How does a protein grip a surface that mixes charged side chains with small, greasy ones? Polar groups give up water when they are buried and need partners in return, while nonpolar patches need a close fit. That is the problem posed by this largely helical site on a stress-response A/B barrel domain-containing protein, and the binder facing it is a nanobody.

The target sequence: MAPIERITMFKIPNDGDRERLLEQYKVLAKTAVKDGKPYIQSLAVGPIVSNPRAKGYTLAVKSTFATLDDMNYYDTECAAHVALKAVARPLCDPEDILTAYYESVL

The starting nanobody: QVKLEESGGGLVQAGGSLRLSCAASGRTFSTSAMGWFRQTPGKERELVAAIVWKVGDAHYADSVKGRFTISRDNAKSTVYLQMNSLKPEDTAVYYCAAIDAEDLDFYWGPGTQVTVSS

Predicted complex (target, then binder):
């Protein structure tokens, strides 16, 4: 019923590594399709403004999916996301990534 | 857990071709994607090609588009990399990788050396 909001944050301290991942998110934004059609309702990506409450996270991603099925497709079947994960994997360990998703109540 | 083993590496002259194979065994039914990465000494592993296991859609690094082709054989749990028009800069250790659909993490093969002489 309600859209799925997804937040991913990365601990990637090296500036060049963050730029590489950001460039791949730009590619993902242009190429992510389900059944030949764009399906990610919105995507925002940016470096985290440094502050003591950031807890070492340096890059933030916010995305919106119409359904849980679309988000699960993103996780397991989307070729654009596979490419993004392949770029990200050498840049940080799974322990350096936080992913949460939820239905908005507002 | 899935286990991966590469084969088909070796020495080849520039302009030549090689075909890499990667056989998956063990727990293979939850694989969402497989692919190939490469690494030169002192550098991070970089993506070469990946294939979404279920639908067969492929992704290529810009440096190999038009020269390399990834394919899969579901019945054999095997992914292939056909490498044509090889260049000295393609010299690297090539690693097979699989992404598990349940934990969304990568599993790696031990690697195979590809050396392209000028």
């Amino acid at each position: 019923m309600a859209p799925i909001e997804r937040i991913t944050m990365f601990k990637i301290p090296n500036d060049g590594d963050r730029e590489r991942l950001l460039e791949q998110y730009k590619v993902l934004a242009k190429t992510a399709v389900k059944d030949g059609k764009p399906y990610i309702q919105s995507l925002a990506v940016g470096p985290i403004v440094s502050n003591p409450r950031a807890k070492g996270y340096t890059l933030a991603v916010k995305s919106t999916f119409a359904t849980l099925d679309d988000m699960n497709y993103y996780d397991t079947e989307c070729a654009a996301h596979v490419a993004l994960k392949a770029v990200a994997r050498p840049l940080c360990d799974p322990e350096d990534i936080l992913t949460a998703y939820y239905e908005s109540v507002l | 857990q899935v286990k991966l083993e590469e084969s088909g590496g070796g020495l080849v002259q520039a302009g030549g071709s090689l075909r890499l194979s990667c056989a998956a065994s063990g727990r293979t039914f939850s694989t969402s994607a497989m692919g190939w990465f490469r690494q030169t000494p002192g550098k991070e592993r970089e993506l070469v090609a990946a294939i979404v296991w279920k639908v067969g859609d492929a992704h290529y690094a810009d440096s190999v588009k038009g020269r390399f082709t990834i394919s899969r054989d579901n019945a054999k749990s095997t992914v292939y990399l056909q490498m044509n028009s090889l260049k000295p800069e393609d010299t690297a250790v090539y690693y097979c990788a699989a992404i598990d659909a349940e934990d969304l993490d990568f599993y790696w093969g031990p690697g195979t050396q590809v050396t392209v002489s000028s």

All structures and outcomes here come from computational prediction of the interface, and none is measured. Residues are numbered sequentially along each chain, without an antibody numbering scheme. Each step mutates the nanobody and is compared with the reference, the best design so far.

Q: What is the predicted effect of Asp105→Leu on binding?

A: Negative, and strongly so. Asp105, in the CDR3 loop, forms a salt bridge with the target's Arg89. With leucine there, the model cannot place the nanobody reliably, which suggests that the charge pair helps anchor it.

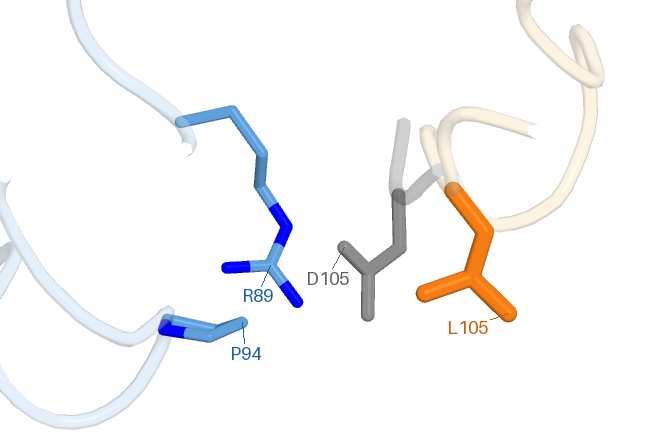
Asp105→Leu near target Arg89 and Pro94, with the old side chain gray, the new one orange and target residues blue. Only one of the repeated predictions is pictured each time, with dashes for its possible hydrogen bonds; some don't hold up in repeat predictions, and the text doesn't count them.

Q: Does predicted binding rise after Val52→Thr?

A: Yes, it rises sharply. In CDR2, valine rests against the target's Glu77, Ala79 and Val82. Threonine is similar in shape but carries a hydroxyl, and it hydrogen-bonds to the side chain and backbone of Glu77 while packing against that residue, Cys78 and Ala79. The backbone of the binder's Lys54 also bonds to Glu77. Supplying this acid with partners probably explains the gain, and Thr52 joins the reference.

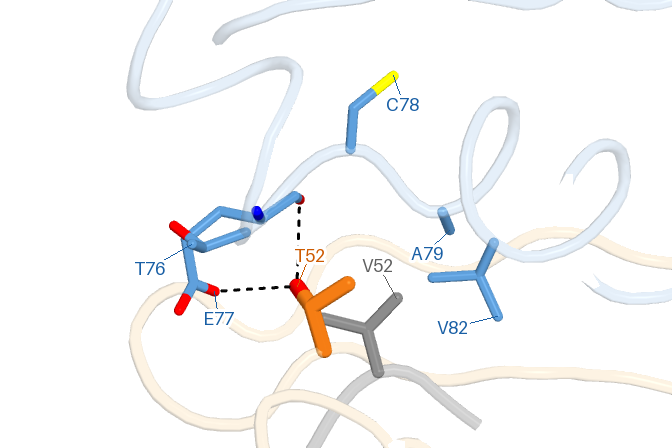
Val52→Thr beside target Glu77, Cys78, Ala79 and Val82.

Q: What happens to predicted affinity when Asp57→Asn is introduced?

A: Affinity rises. This CDR2 residue keeps its hydrogen bond to the target's Tyr73 and trades its contacts with Ala79 for a bond to the Glu77 backbone, which Thr52 releases. A neutral amide may sit more comfortably than a negative charge so near Glu77. Asn57 is carried forward.

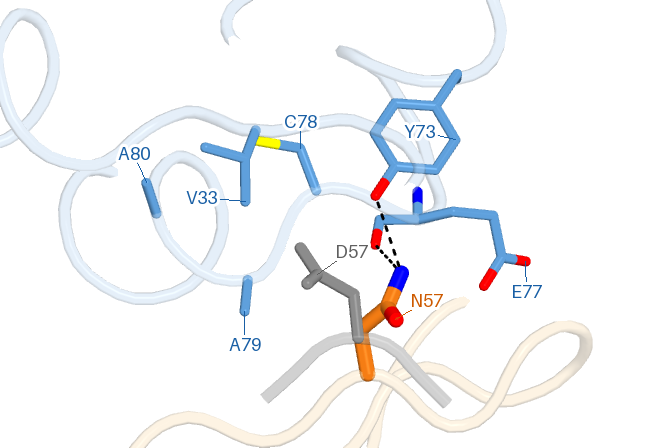
Asp57→Asn with target Tyr73, Glu77 and Ala79.

Q: Does Leu104→Phe leave predicted binding intact?

A: Yes, essentially untouched. In the reference, this CDR3 leucine only grazes the target's Pro94. Phenylalanine packs against Lys85 and Ile97, but the added contact brings no clear benefit, so leucine stays.

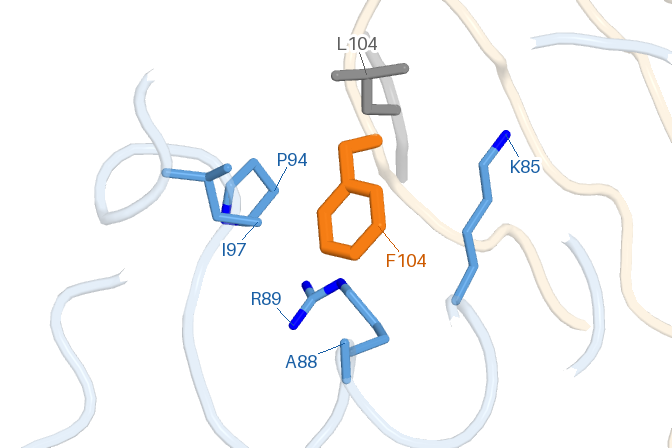
Leu104→Phe near target Lys85, Pro94 and Ile97.

Q: Is Phe106→Leu expected to compromise binding?

A: Yes, badly. The CDR3 phenylalanine lies across the target's Lys85, Ala86 and Arg89. Leucine keeps the latter pair and reaches Pro90, but loses Lys85, and the binder's Leu47 slips off Ala86. A broad ring seems better suited to covering the long stems of lysine and arginine.

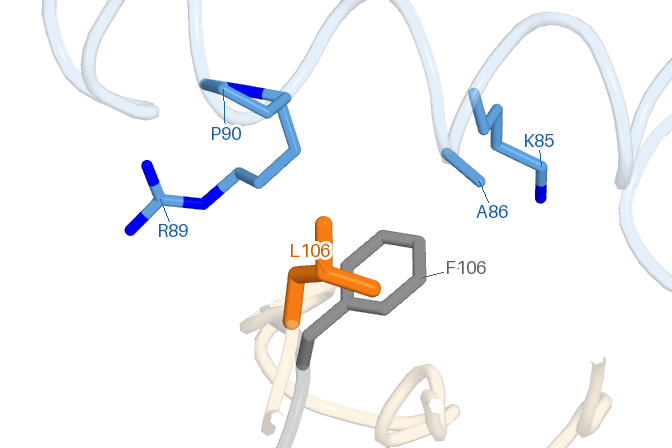
Phe106→Leu against target Lys85, Ala86, Arg89 and Pro90.

Q: True or false: the Thr52→Arg variant is predicted to bind less tightly than the reference.

A: True, far less tightly. Threonine packs against the target's Glu77 and hydrogen-bonds to it, whereas arginine yields no trustworthy docked structure. Its charge might seem ideal for a glutamate, but the side chain is probably too long for this spot.

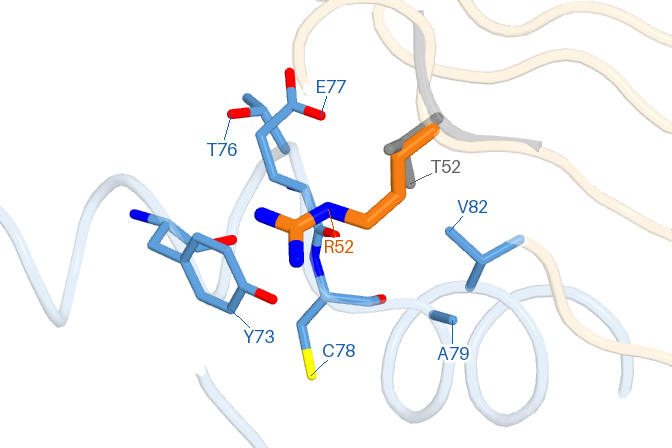
Thr52→Arg laid onto the earlier design's pose, near target Thr76, Glu77 and Ala79.

Q: How does His59→Tyr affect modelled binding?

A: Neutral. This CDR2 histidine sits against the target's Ala79 and Ala83, while tyrosine touches only Ala83. The Ala79 contact appears dispensable here, and the reference is unchanged.

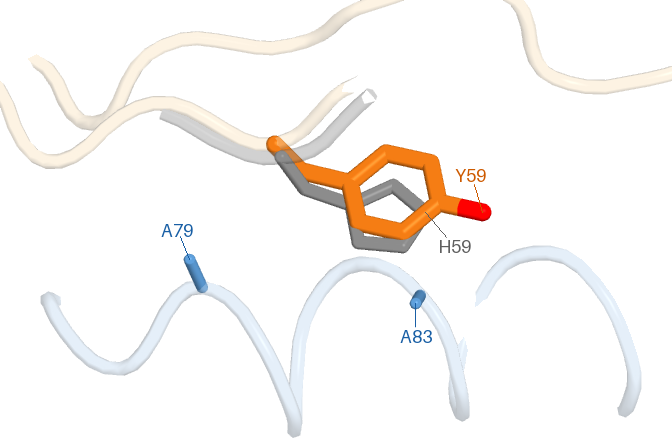
His59→Tyr beside target Ala79 and Ala83.

Q: Does computed binding rise after Thr52→Val?

A: No, it falls steeply. Restoring valine, now alongside Asn57, removes the hydroxyl that bonds to the target's Glu77, and no dependable binding arrangement emerges. Since the side chains are nearly the same size, the hydroxyl is the likely difference.

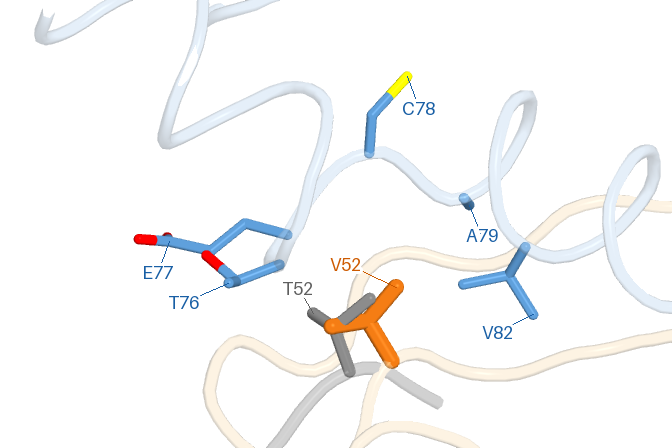
Thr52→Val near target Glu77, Ala79 and Val82.

Q: What happens to expected affinity with His59→Trp?

A: Affinity holds steady. Tryptophan covers the same target residues as histidine, Ala79 and Ala83. Their methyl groups may offer little more for a larger ring to grip.

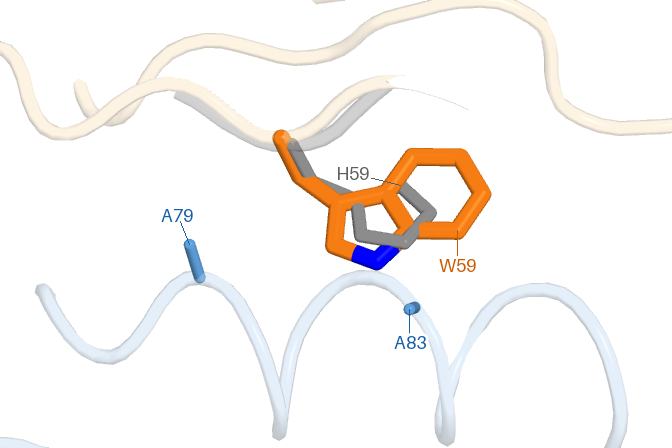
His59→Trp beside target Ala79 and Ala83.

Q: Does His59→Phe leave modelled binding intact?

A: Yes, it is about the same. Like tyrosine, phenylalanine keeps the target's Ala83 and lets go of Ala79. Histidine's polar nitrogens seem unnecessary, but replacing them gains nothing, so His59 remains.

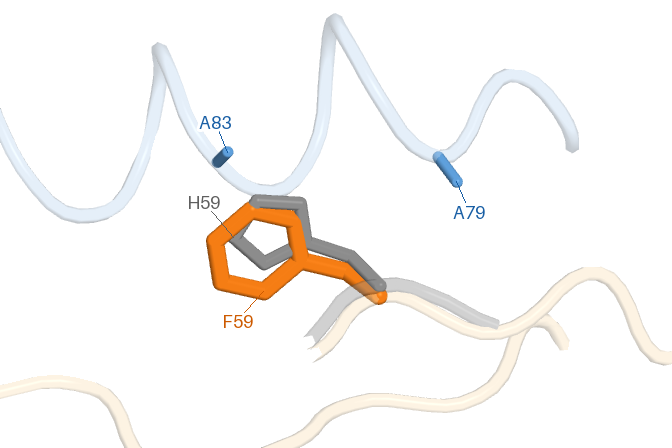
His59→Phe beside target Ala79 and Ala83.

Q: Does Ala58→Val compromise predicted binding?

A: No, binding is intact, with no real gain. Either side chain at this CDR2 position merely brushes the target's Ala79, so the extra bulk has little to act on. Alanine stays.

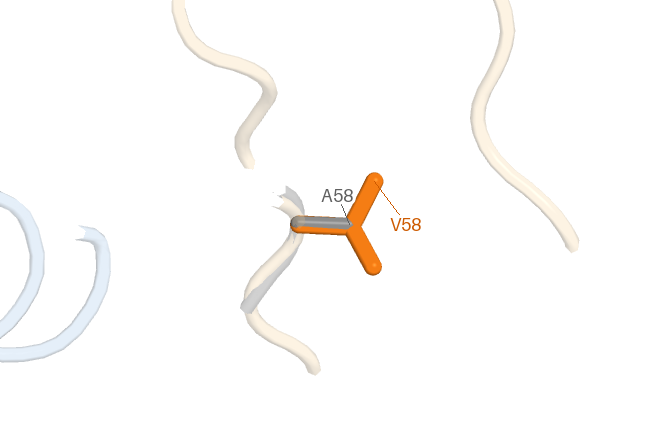
Ala58→Val, with no target residue close enough to be drawn.

Q: True or false: the Asn57→Gln variant is expected to bind less tightly than the reference.

A: False; it binds more tightly in the prediction. Asparagine bonds to the target's Tyr73 and the Glu77 backbone. Glutamine, one methylene longer, keeps Tyr73, bonds instead to the backbones of Val33 and Ala79, and packs against Ala79. Meanwhile the binder's Thr52 regains the Glu77 backbone, and its Ser32 bonds to the backbone of target Thr76. The extra reach seems to let the whole network settle, and Gln57 enters the reference.

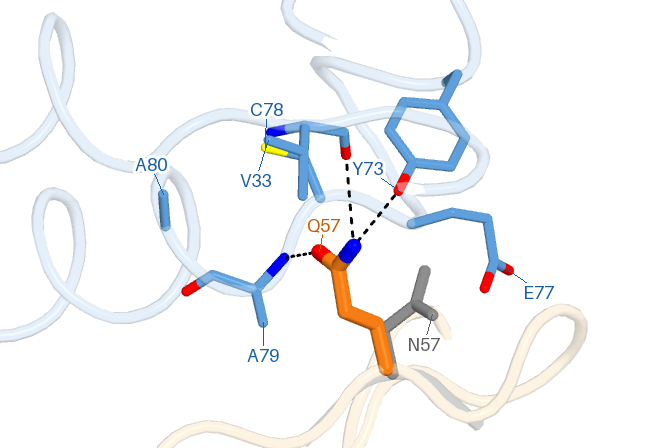
Asn57→Gln among target Val33, Tyr73, Glu77 and Ala79.

Q: What is the computed effect of Val55→Asn on binding?

A: Negative, by a wide margin. In CDR2, Val55 packs against the target's Tyr73 and Glu77, and its backbone bonds to Glu77. Asparagine retains only the Glu77 packing. The bonds from the binder's Thr52 side chain and Lys54 backbone to Glu77 also weaken in reach, with Thr52 losing the glutamate side chain and Lys54 losing its bond altogether. A compact nonpolar residue may help hold this loop in place.

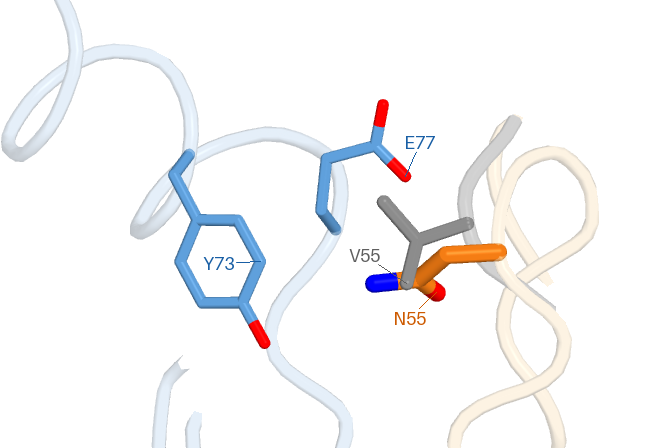
Val55→Asn against target Tyr73 and Glu77.

Q: With Gln57 in place, does predicted binding rise after Thr52→Val?

A: No, it falls a long way. Threonine's hydrogen bonds to the target's Glu77 give way to valine packing on Ala79 and Val82, and the nanobody shifts. Its Lys54 swaps a backbone bond to Glu77 for a salt bridge, while its Glu44 loses a salt bridge to target Arg20. The rearrangement apparently cannot make up for the missing hydroxyl.

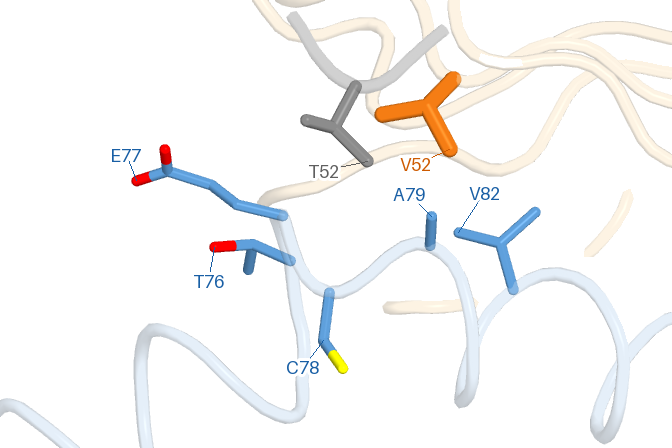
Thr52→Val with target Glu77, Ala79 and Val82.

Q: What happens to modelled affinity when Phe106→Leu is introduced into the current reference?

A: Affinity falls heavily. Of the target's Lys85, Ala86 and Arg89, leucine retains only Arg89, and the binder's Leu47 again leaves Ala86. The changes in CDR2 do not seem to make the ring any less necessary.

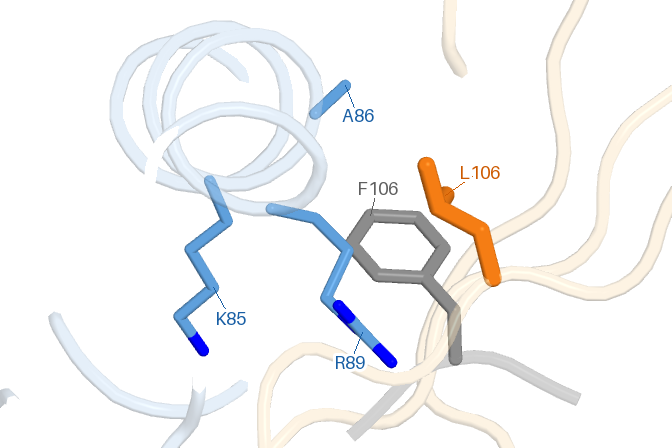
Phe106→Leu against target Lys85, Ala86 and Arg89.

Q: Does Val55→His leave expected binding intact?

A: No, it impairs binding, though less than asparagine does. Histidine preserves valine's contacts with the target's Tyr73 and Glu77 and even adds a hydrogen bond to Glu77. The contacts do not explain the loss, although a cost for burying a polar group would fit both replacements.

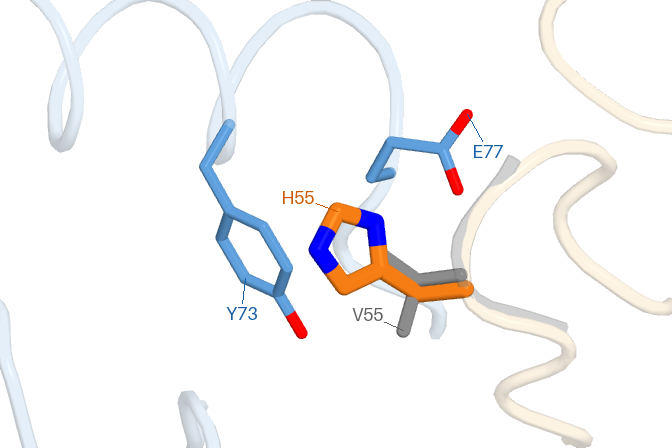
Val55→His against target Tyr73 and Glu77.

Q: Is Ser32→Leu predicted to compromise binding?

A: Yes, severely. In CDR1, serine packs against the target's Thr76 and hydrogen-bonds to its backbone. Leucine makes only glancing contact, and the binder's Val55 and Ile99 come away from target Tyr73 and Val82, respectively. The position probably needs a small polar side chain.

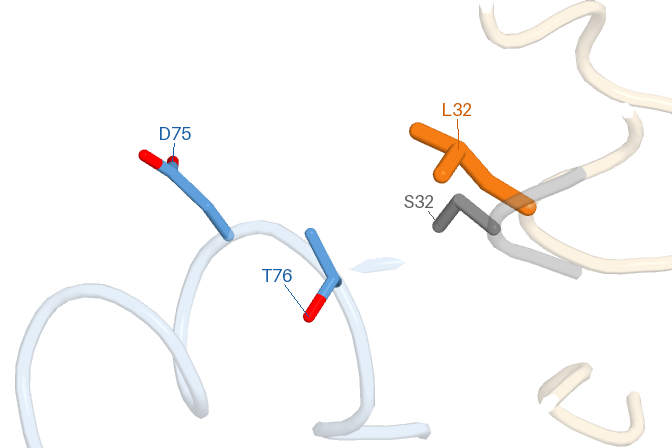
Ser32→Leu near target Asp75 and Thr76.

Q: True or false: the Ser32→Gly variant is modelled to bind less tightly than the reference.

A: True, though the loss is milder than with leucine. Glycine makes a backbone-to-backbone hydrogen bond with the target's Thr76 but lacks serine's packing, and the same Val55 and Ile99 contacts disappear. Smallness alone seems insufficient, so serine stays.

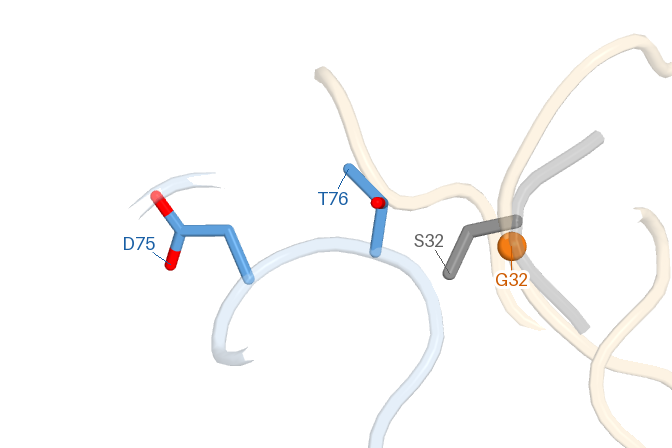
Ser32→Gly near target Asp75 and Thr76.

The best design overall carries Val52→Thr + Asp57→Gln. It is predicted to bind far better than the starting nanobody, with a confidently modelled interface.

Its sequence: QVKLEESGGGLVQAGGSLRLSCAASGRTFSTSAMGWFRQTPGKERELVAAITWKVGQAHYADSVKGRFTISRDNAKSTVYLQMNSLKPEDTAVYYCAAIDAEDLDFYWGPGTQVTVSS

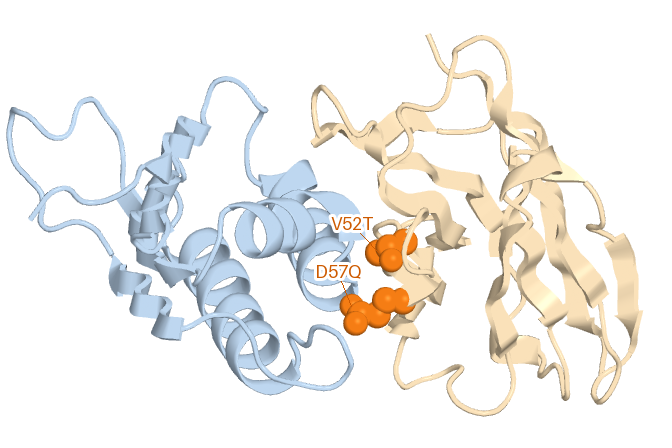
The final complex, with the target pale blue, the binder pale orange and side chains that differ from the start shown as orange spheres.

So what does this target want? Around its Tyr73, Thr76, Glu77 and Ala79, the predictions favor neutral hydrogen-bonding side chains of the proper length: serine at binder position 32, threonine at 52 and glutamine at 57, with a compact nonpolar valine at 55. Further along, they favor the broad ring of Phe106 over the target's Lys85, Ala86 and Arg89, and the negative charge of Asp105 paired with Arg89.

Binder positions 58, 59 and 104 tolerate the larger side chains tried, without predicted gain. The predictions argue against valine or arginine at 52, polar replacements at 55, leucine or glycine at 32, and leucine in place of either Asp105 or Phe106.